Designing a minibinder against maltose O-acetyltransferase

The target is a bacterial maltose O-acetyltransferase, an enzyme that acetylates sugars.

Target sequence: MNNKIYTLMKKFSKILRFFPYRLRTSLYEINTRTNFKIQLAIRYIILASIAKQIGNNVYIGKNVSLKNMKNTIIGDNVSIHDMCYIDGYGGLEIGDNVSIAHSSTLITTNHTWNDTTIPIKYNEVSKGKIVIKDDVWIGCGVRVLSNVTIKQRSVVAAGSIVVKDLESGWLGAGVPMKKIKKLEE

Starting binder, 67 residues: SKSATALAAKFIAPMEAFLMALLDADEEDDDDGDDDDGDHPAREYLEDLAEKMLKKYEKMARRMSSS

In silico complex, binder last:
Amino acid sequence: MNNKIYTLMKKFSKILRFFPYRLRTSLYEINTRTNFKIQLAIRYIILASIAKQIGNNVYIGKNVSLKNMKNTIIGDNVSIHDMCYIDGYGGLEIGDNVSIAHSSTLITTNHTWNDTTIPIKYNEVSKGKIVIKDDVWIGCGVRVLSNVTIKQRSVVAAGSIVVKDLESGWLGAGVPMKKIKKLEE
Amino acid sequence: SKSATALAAKFIAPMEAFLMALLDADEEDDDDGDDDDGDHPAREYLEDLAEKMLKKYEKMARRMSSS
């Protein structure tokens, strides 16, 4: 899709902002099942009506779950591939030129267990912002946990559990993720 | 609600149809490395029509949200 169509889609998103939030999320859900261009466009328009800021050339694949995205900032040239689960309750920033491969998870909250007098499921939920900088590739089946920054020009190998920051220019891999090698060595 | 359903029918279906027409037009011109001289007036017409439709829908949406 070219820049003119994204300009038009953003204008449609401004009209959708007058609609109730639950209507917008319901419209997203009925348009999640395919990757035809019209469904791609509708998913973008709905996210643009919810997010704090969104750039151009943003791809949202089929069966992507988007939760609590109102404080989310997304840059240009971002792809979120099929079956990703994204919960932005604690804040989410995605820079430019980012690809998140299929079935990956971004969760900006964490359950606590500090109160020993009640079941863990009833303990408080903490928030921790996720920041993905520019020029990042996240492999499939990755779990990015709360309070993590993935710095620019880095790669997260498929299947990794990201519990702490990844430095610029590194390949990170594993459970938990560790720095493995510099991309330019 | 019936209000939300009626709103969707008034705005979403025409929006989908219009986007389909524009997406089809963009696909045909995607390979052109320069001006789209064969289809440029048609895209401009569709874009102008889109602007008029957007203004109409914006007015309708404002009335519904303020009532």
């Amino acid at each position: 899709m070219n820049n003119k169509i994204y300009t038009l889609m953003k204008k449609f998103s401004k009209i959708l902002r007058f609609f109730p939030y639950r209507l917008r999320t319901s419209l997203y859900e009925i348009n999640t099942r395919t990757n035809f261009k019209i469904q791609l466009a509708i998913r973008y328009i709905i996210l643009a009506s919810i997010a704090k800021q969104i750039g151009n050339n943003v791809y949202i694949g089929k069966n992507v779950s988007l939760k609590n995205m109102k404080n989310t900032i997304i840059g240009d040239n971002v792809s979120i591939h099929d079956m990703c689960y994204i919960d932005g309750y604690g804040g989410l920033e995605i820079g430019d030129n980012v690809s998140i491969a299929h079935s990956s998870t971004l969760i900006t909250t964490n359950h606590t267990w500090n109160d020993t007098t009640i079941p863990i499921k009833y303990n408080e939920v903490s928030k921790g912002k996720i920041v993905i900088k520019d020029d990042v590739w996240i492999g499939c089946g990755v779990r990015v946990l709360s309070n993590v920054t993935i710095k620019q020009r880095s790669v997260v190998a498929a299947g990794s559990i990201v519990v702490k920051d990844l430095e610029s220019g590194w390949l990170g891999a594993g459970v938990p993720m560790k720095k493995i090698k510099k991309l330019e060595e | 609600s019936k209000s939300a359903t009626a709103l969707a029918a008034k705005f979403i279906a025409p929006m989908e149809a219009f986007l389909m027409a524009l997406l089809d037009a963009d696909e045909e011109d995607d390979d052109d490395g320069d001006d789209d001289d064969g289809d440029h007036p048609a895209r401009e017409y569709l874009e102008d029509l889109a602007e008029k439709m957007l203004k109409k829908y914006e007015k309708m949406a404002r009335r519904m949200s303020s009532s």

The site lies on the target's N-terminal helices and neighbouring loops, between Met1 and Ile45. All structures and outcomes here are computed predictions and may differ from real binding. Each round edits the current lead, initially the starting binder, which has no reliable modelled pose. Edited residues are always the binder's, and the residues they touch are the target's.

1. Should Met15Asn with Glu47Ser be considered a gain-of-binding variant? These positions, in the first and second helix respectively, have no defined contacts yet. Result: No, it is predicted to lose binding, and the pose stays uncertain. Both new residues favor helices less, which may contribute.

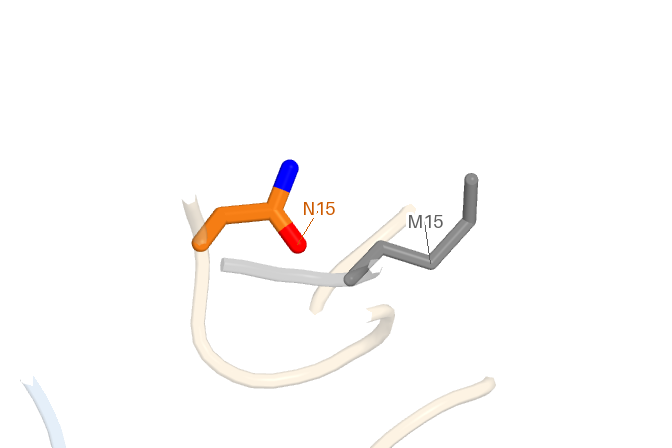
Met15Asn, with the old binder laid onto the new pose and no target residue near enough to draw; close-ups show old side chains gray, new ones orange and target residues blue. In every panel, a dashed line is a polar contact in that particular model; only those that persist from model to model count as bonds in the text.

2. Are Asp26Pro and Tyr57Phe likely to make the binder stickier? Again there is one edit per helix, with no established contacts to lose. Result: No, predicted binding is about unchanged, and neither is kept. Phe57 only grazes target Ile15, and Pro26 finds no lasting partner.

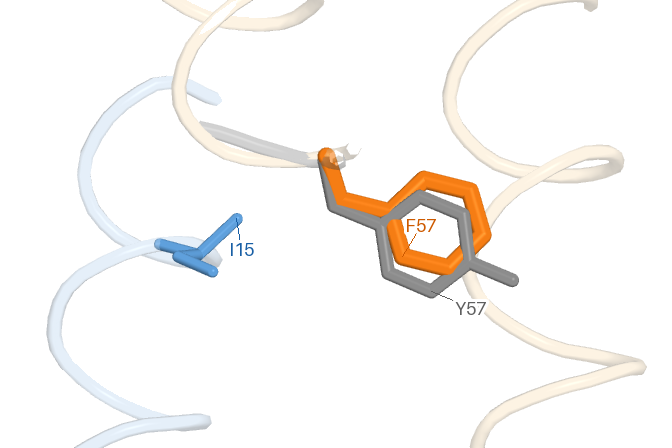
Tyr57Phe beside target Ile15.

3. How does binding shift, if at all, with Glu47Tyr, Ser65Ala and Ser67Gln? The first two lie in the second helix and the last in the tail, all without known contacts. Result: It shifts upward in the prediction, giving a new lead. Tyr47 rests against target Lys4, Ile5 and Leu8, Ala65 meets target Phe18, and Gln67 stays free. Nonpolar contacts near both ends of the helix plausibly settle the pose.

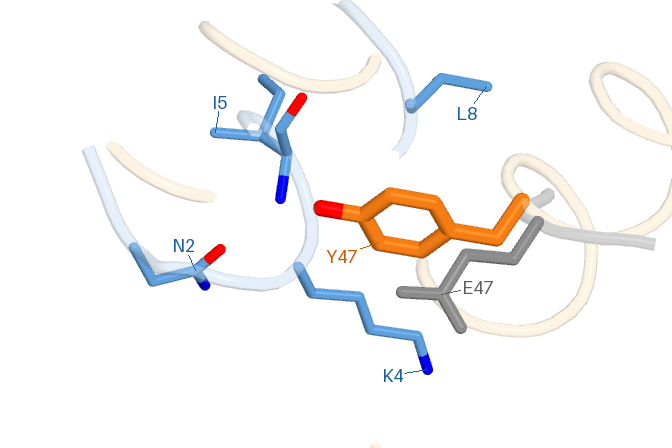
Glu47Tyr with target Asn2, Lys4, Ile5 and Leu8.

4. Is the first-helix set Phe11Trp, Glu16Met and Leu22Phe neutral for binding? Phe11 lies against target Ile15 and Phe19, Glu16 against Ile42, and Leu22 brushes Ile5 and Leu8. Result: No, it is predicted to be strongly detrimental, leaving no dependable pose. The larger rings may crowd the interface, though no edit is tested alone.

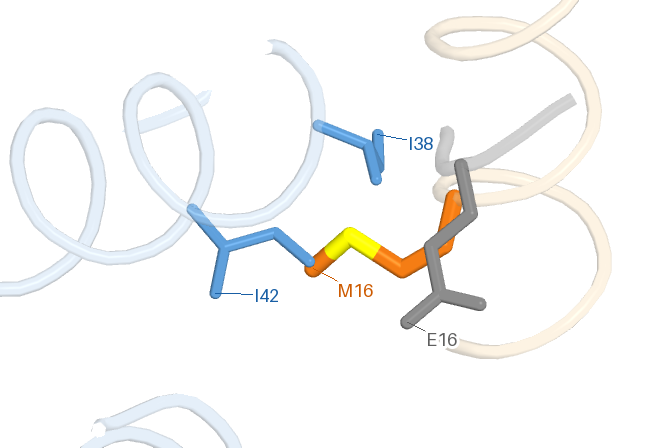
Glu16Met with target Ile38 and Ile42.

5. Should we count Leu19Asp with Ala61Gly as a gain? Leu19, in the first helix, nestles among target Phe12, Ile38 and Ile45, while Ala61, in the second, meets target Phe18. Result: No, predicted binding falls sharply and the pose becomes uncertain. Burying a carboxylate among oily side chains is probably costly, and glycine can loosen a helix.

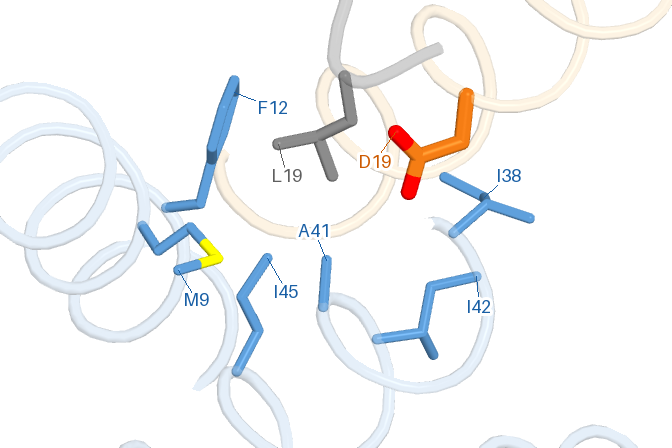
Leu19Asp laid onto the earlier pose, with target Met9, Phe12, Ile38, Ala41, Ile42 and Ile45.

6. Are Ile12Met, Leu23Phe and Glu27Asp likely to make the first helix stickier? Ile12 touches target Leu27, Leu23 sits among Met1, Ile5, Lys37 and Ile38, and Glu27 skims Lys37. Result: Yes, it is predicted to be stickier, and all three edits carry forward. Phe23 keeps leucine's partners and adds target Ala41, suggesting that the ring fills this hollow better. Met12 retains target Leu27, Asp27 has no steady partner, and binder Tyr47 loses target Ile5.

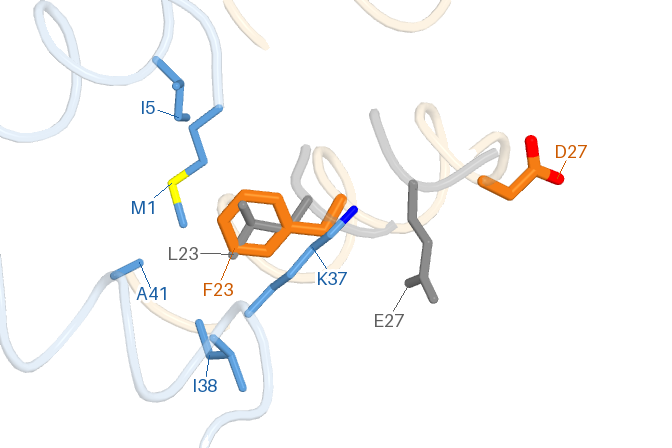
Leu23Phe and Glu27Asp with target Met1, Ile5, Lys37, Ile38 and Ala41.

7. Which way does binding move with Thr5Val, Glu16Arg, Asp26Glu and Glu58Thr? In the first helix, Thr5 grazes target Leu23, Glu16 lies on Ile42 and Asp26 is free; in the second, Glu58 leans on Ile15. Result: Predicted binding moves upward, and this becomes the current lead. Arg16 lies on target Ile38 and Glu26 reaches Ile5, while Val5 and Thr58 only brush Leu23 and Ile15. Binder Met12 gains target Phe19, and binder Phe18 gains target Leu8 and Phe12, so the benefit may come from the whole helix seating better.

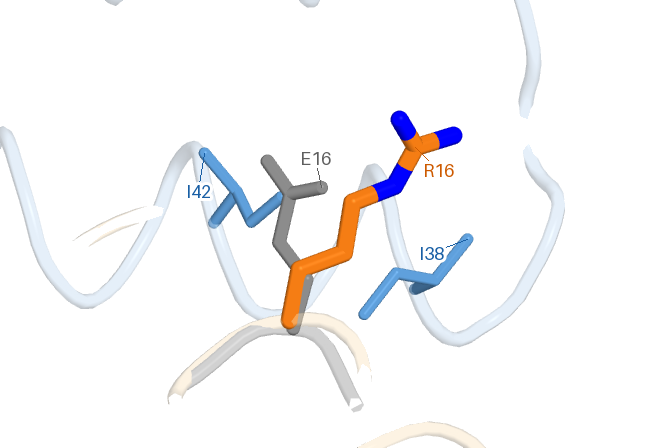
Glu16Arg with target Ile38 and Ile42.

8. Are Ala4Phe, Met15Ile, Asp27Thr and Arg62Trp neutral together? Ala4 touches target Pro20, Met15 lies against Phe12 and Ile45, Asp27 now forms a salt bridge with Lys37, and Arg62 grazes Phe18. Result: No, they are predicted to be very harmful, and no clear pose survives. Threonine gives up the charge pairing, while the new rings and branched isoleucine may fit poorly.

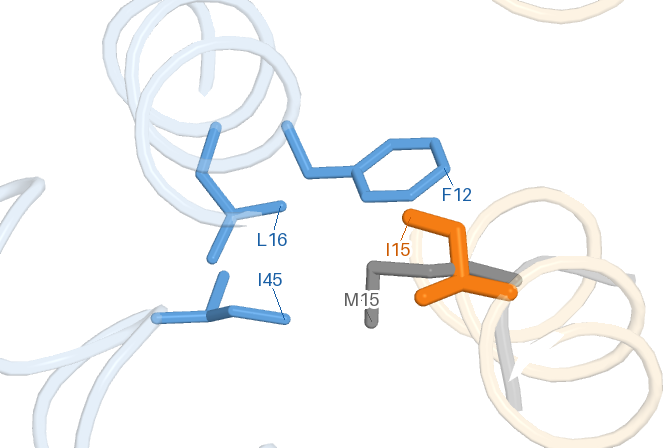
Met15Ile with target Phe12, Leu16 and Ile45.

9. Do Leu7Met, Arg16Trp, Asp27Trp and Arg62Phe make a gain-of-binding variant? Leu7 rests on target Phe19 and Arg16 on Ile38; Asp27 pairs with Lys37, and Arg62 skims Phe18. Result: No, the predicted loss is large, with no reliable pose. Again aromatic bulk arrives as the salt bridge goes, and either could be responsible.

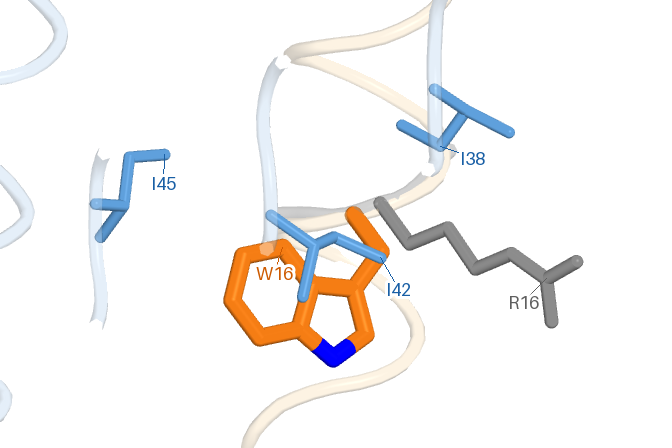
Arg16Trp with target Ile38, Ile42 and Ile45.

10. Would Phe11Tyr, Leu19Gln, Phe23Val and Leu54Phe make the binder stickier? Phe11 contacts target Phe12, Ile15, Leu16 and Phe19, and Leu19 contacts Phe12 and Ile38. Phe23 fills its hollow, while second-helix Leu54 lies on target Lys11 and Phe12. Result: No, it is expected to be far less sticky, without a settled pose. Polar groups at 11 and 19 probably suit this oily surface badly, and valine may leave the hollow underfilled.

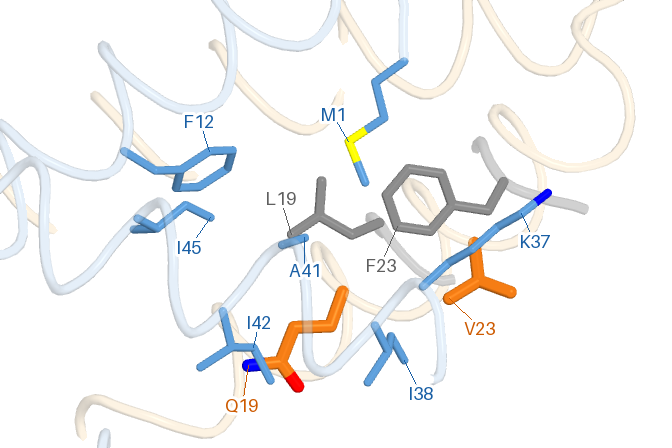
Phe23Val and Leu19Gln with target Met1, Phe12, Lys37, Ile38, Ala41, Ile42 and Ile45.

11. How does binding respond to Arg16Glu with Phe18Ile? In the first helix, Arg16 touches target Ile38, and binder Phe18 touches target Leu8 and Phe12. Result: It shifts upward in the model, and both edits enter the lead. The restored Glu16 spans target Ile38 and Ile42, presumably through its carbon stem, while Ile18 makes no lasting contact. Removing the ring might let the helices settle, but the contacts do not clearly explain the gain.

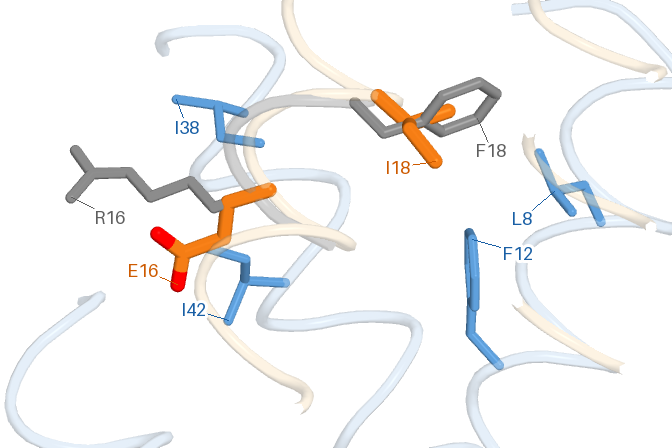
Arg16Glu and Phe18Ile with target Leu8, Phe12, Ile38 and Ile42.

12. Is binding indifferent to Phe23Met, Glu44Met, Ala50Ile and Ala65Ile? Phe23 occupies the hollow beside target Ile38. Along the second helix, Glu44 is free, Ala50 meets target Leu8, and Ala65 meets target Phe18. Result: No, predicted binding suffers greatly and the pose is lost. Isoleucine may be too bulky where alanine sits close, and methionine may replace the flat ring poorly.

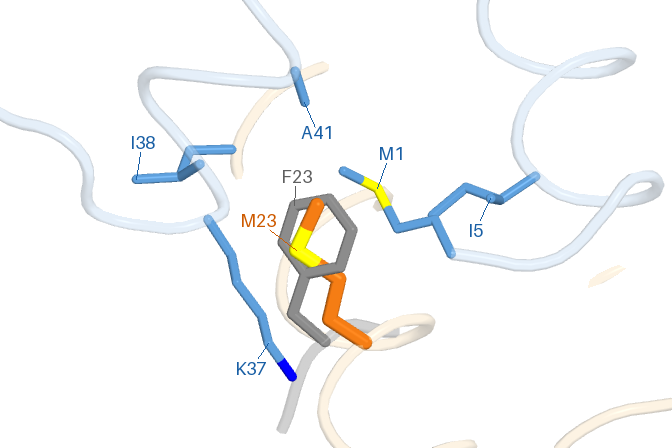
Phe23Met with target Met1, Ile5, Lys37, Ile38 and Ala41.

13. Should Ser3Lys, Glu16Arg, Leu22Ile and Lys55Pro be considered a gain? Ser3 and Lys55 have no steady partners, Glu16 spans target Ile38 and Ile42, and Leu22 brushes Ile5 and Leu8. Result: No, the variant loses predicted binding. Arg16 keeps glutamate's partners, Ile22 rests on target Ile5, and Lys3 and Pro55 stay free. Binder Glu51 and Arg62 gain target Lys11 and Phe18, while Met12 loses Phe19. These contacts explain little; proline distorting the second helix is a plausible cause.

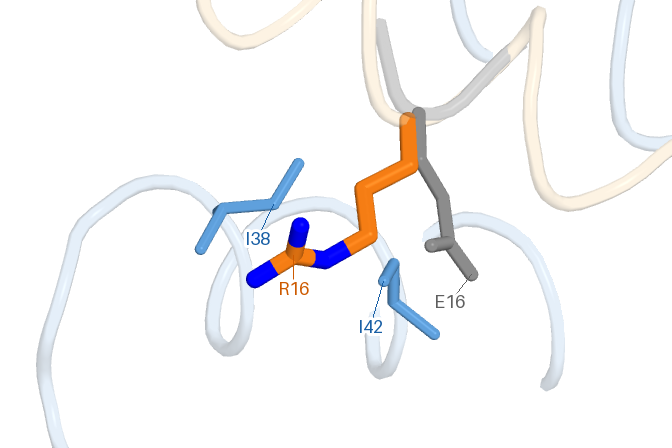
Glu16Arg beside target Ile38 and Ile42.

14. Is the binder likely to be stickier with Phe11Val, Leu19His, Phe23Ile and Glu26Ala? Phe11 covers target Phe12, Ile15 and Leu16, Leu19 and Phe23 both bear on Ile38, and Glu26 skims Asn2 and Lys37. Result: No, it is predicted to be much less sticky, with no trustworthy pose. Shrinking both phenylalanines and making position 19 polar probably strips out the central packing.

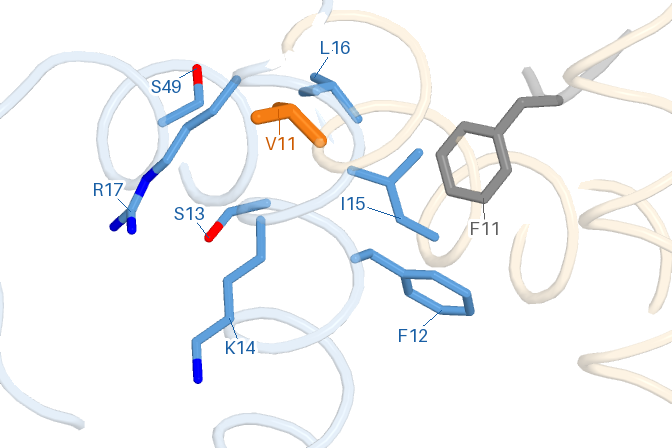
Phe11Val laid onto the earlier pose, with target Phe12, Ile15, Leu16 and their neighbours.

15. Does binding shift with Glu16Arg and Pro41Arg? Glu16 lies on target Ile38 and Ile42, and Pro41, opening the second helix, has no steady contact. Result: Predicted binding barely shifts, so the lead stays. Arg16 keeps only target Ile38, and Arg41 is free. Binder Leu54 and Tyr57 gain target Ile15 and Arg62 gains Phe18, while Met12 loses Phe19. Position 16 seems to tolerate either charge, perhaps because both side chains have nonpolar stems.

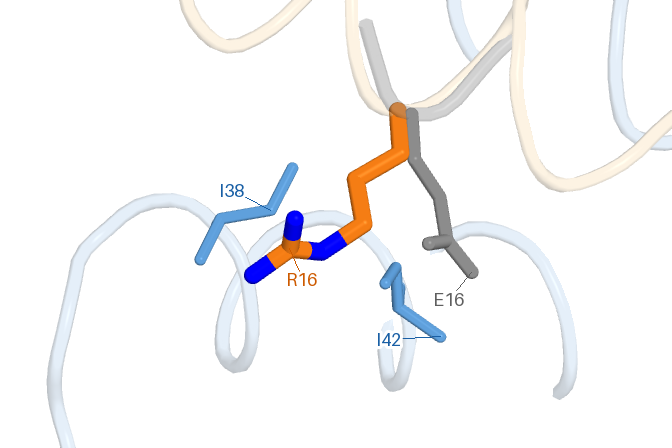
Glu16Arg next to target Ile38 and Ile42.

16. Is Asp30Glu with Ser66Ala a neutral change? Neither Asp30, in the connecting loop, nor Ser66, ending the second helix, holds onto the target. Result: Yes, it is predicted to be neutral, and is not adopted. The replacements also lack steady contacts, as fits mild edits outside the interface.

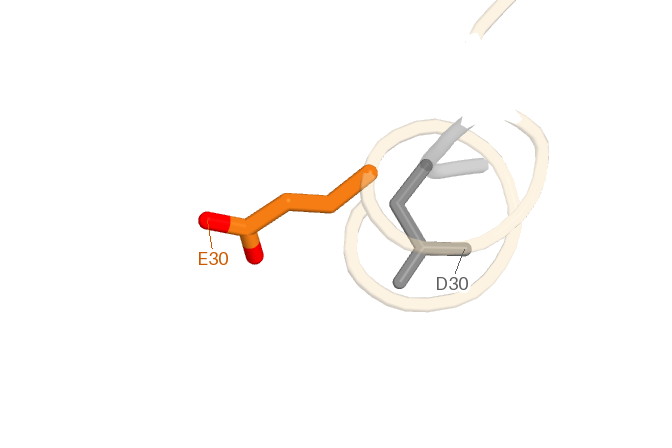
Asp30Glu, with no target residue near enough to draw.

17. Should Asp24Glu, Ala25Val and Leu54Val count as a gain? The first two have no lasting contacts, while Leu54 rests on target Lys11 and Phe12. Result: No, predicted binding is about level, and the lead stays. Glu24 and Val25 remain free, and Val54 keeps leucine's partners, so a smaller aliphatic residue apparently suffices. Binder Tyr57 gains target Ile15 as Met12 loses Phe19.

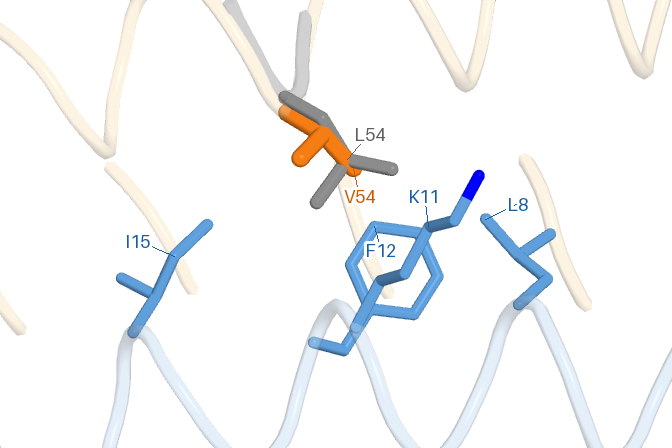
Leu54Val with target Leu8, Lys11, Phe12 and Ile15.

The best design comes from round 11 and carries the edits of rounds 3, 6, 7 and 11, with position 16 back at glutamate. It is predicted to bind far better than the start, through a confidently modelled interface.

Final binder: SKSAVALAAKFMAPMEAILMALFDAEDEDDDDGDDDDGDHPAREYLYDLAEKMLKKYTKMARRMASQ

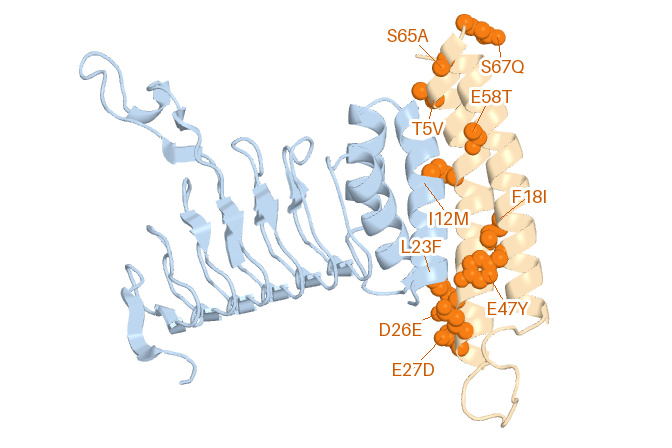
The final complex, target pale blue and binder pale orange, with side chains that differ from the start as orange spheres.

What does this target want? The predictions favor two helices presenting a mostly nonpolar face, although the grouped edits leave individual roles inferred. On the binder's first helix, they favor Phe11, Met15 and Leu19 around target Phe12, Met12 against target Phe19 and Leu27, and Phe23 among target Met1, Ile5, Lys37, Ile38 and Ala41. On the second, they favor Tyr47 over target Lys4 and Leu8, leucine or valine at 54, and small alanines at 50, facing target Leu8, and at 61 and 65, facing target Phe18. Acidic Asp27 and Glu51 pair with target Lys37 and Lys11, while position 16 accepts glutamate or arginine. The predictions argue against polar residues at 19, replacing Phe11 or Phe23, adding bulk at close contacts, and placing proline or glycine within the second helix.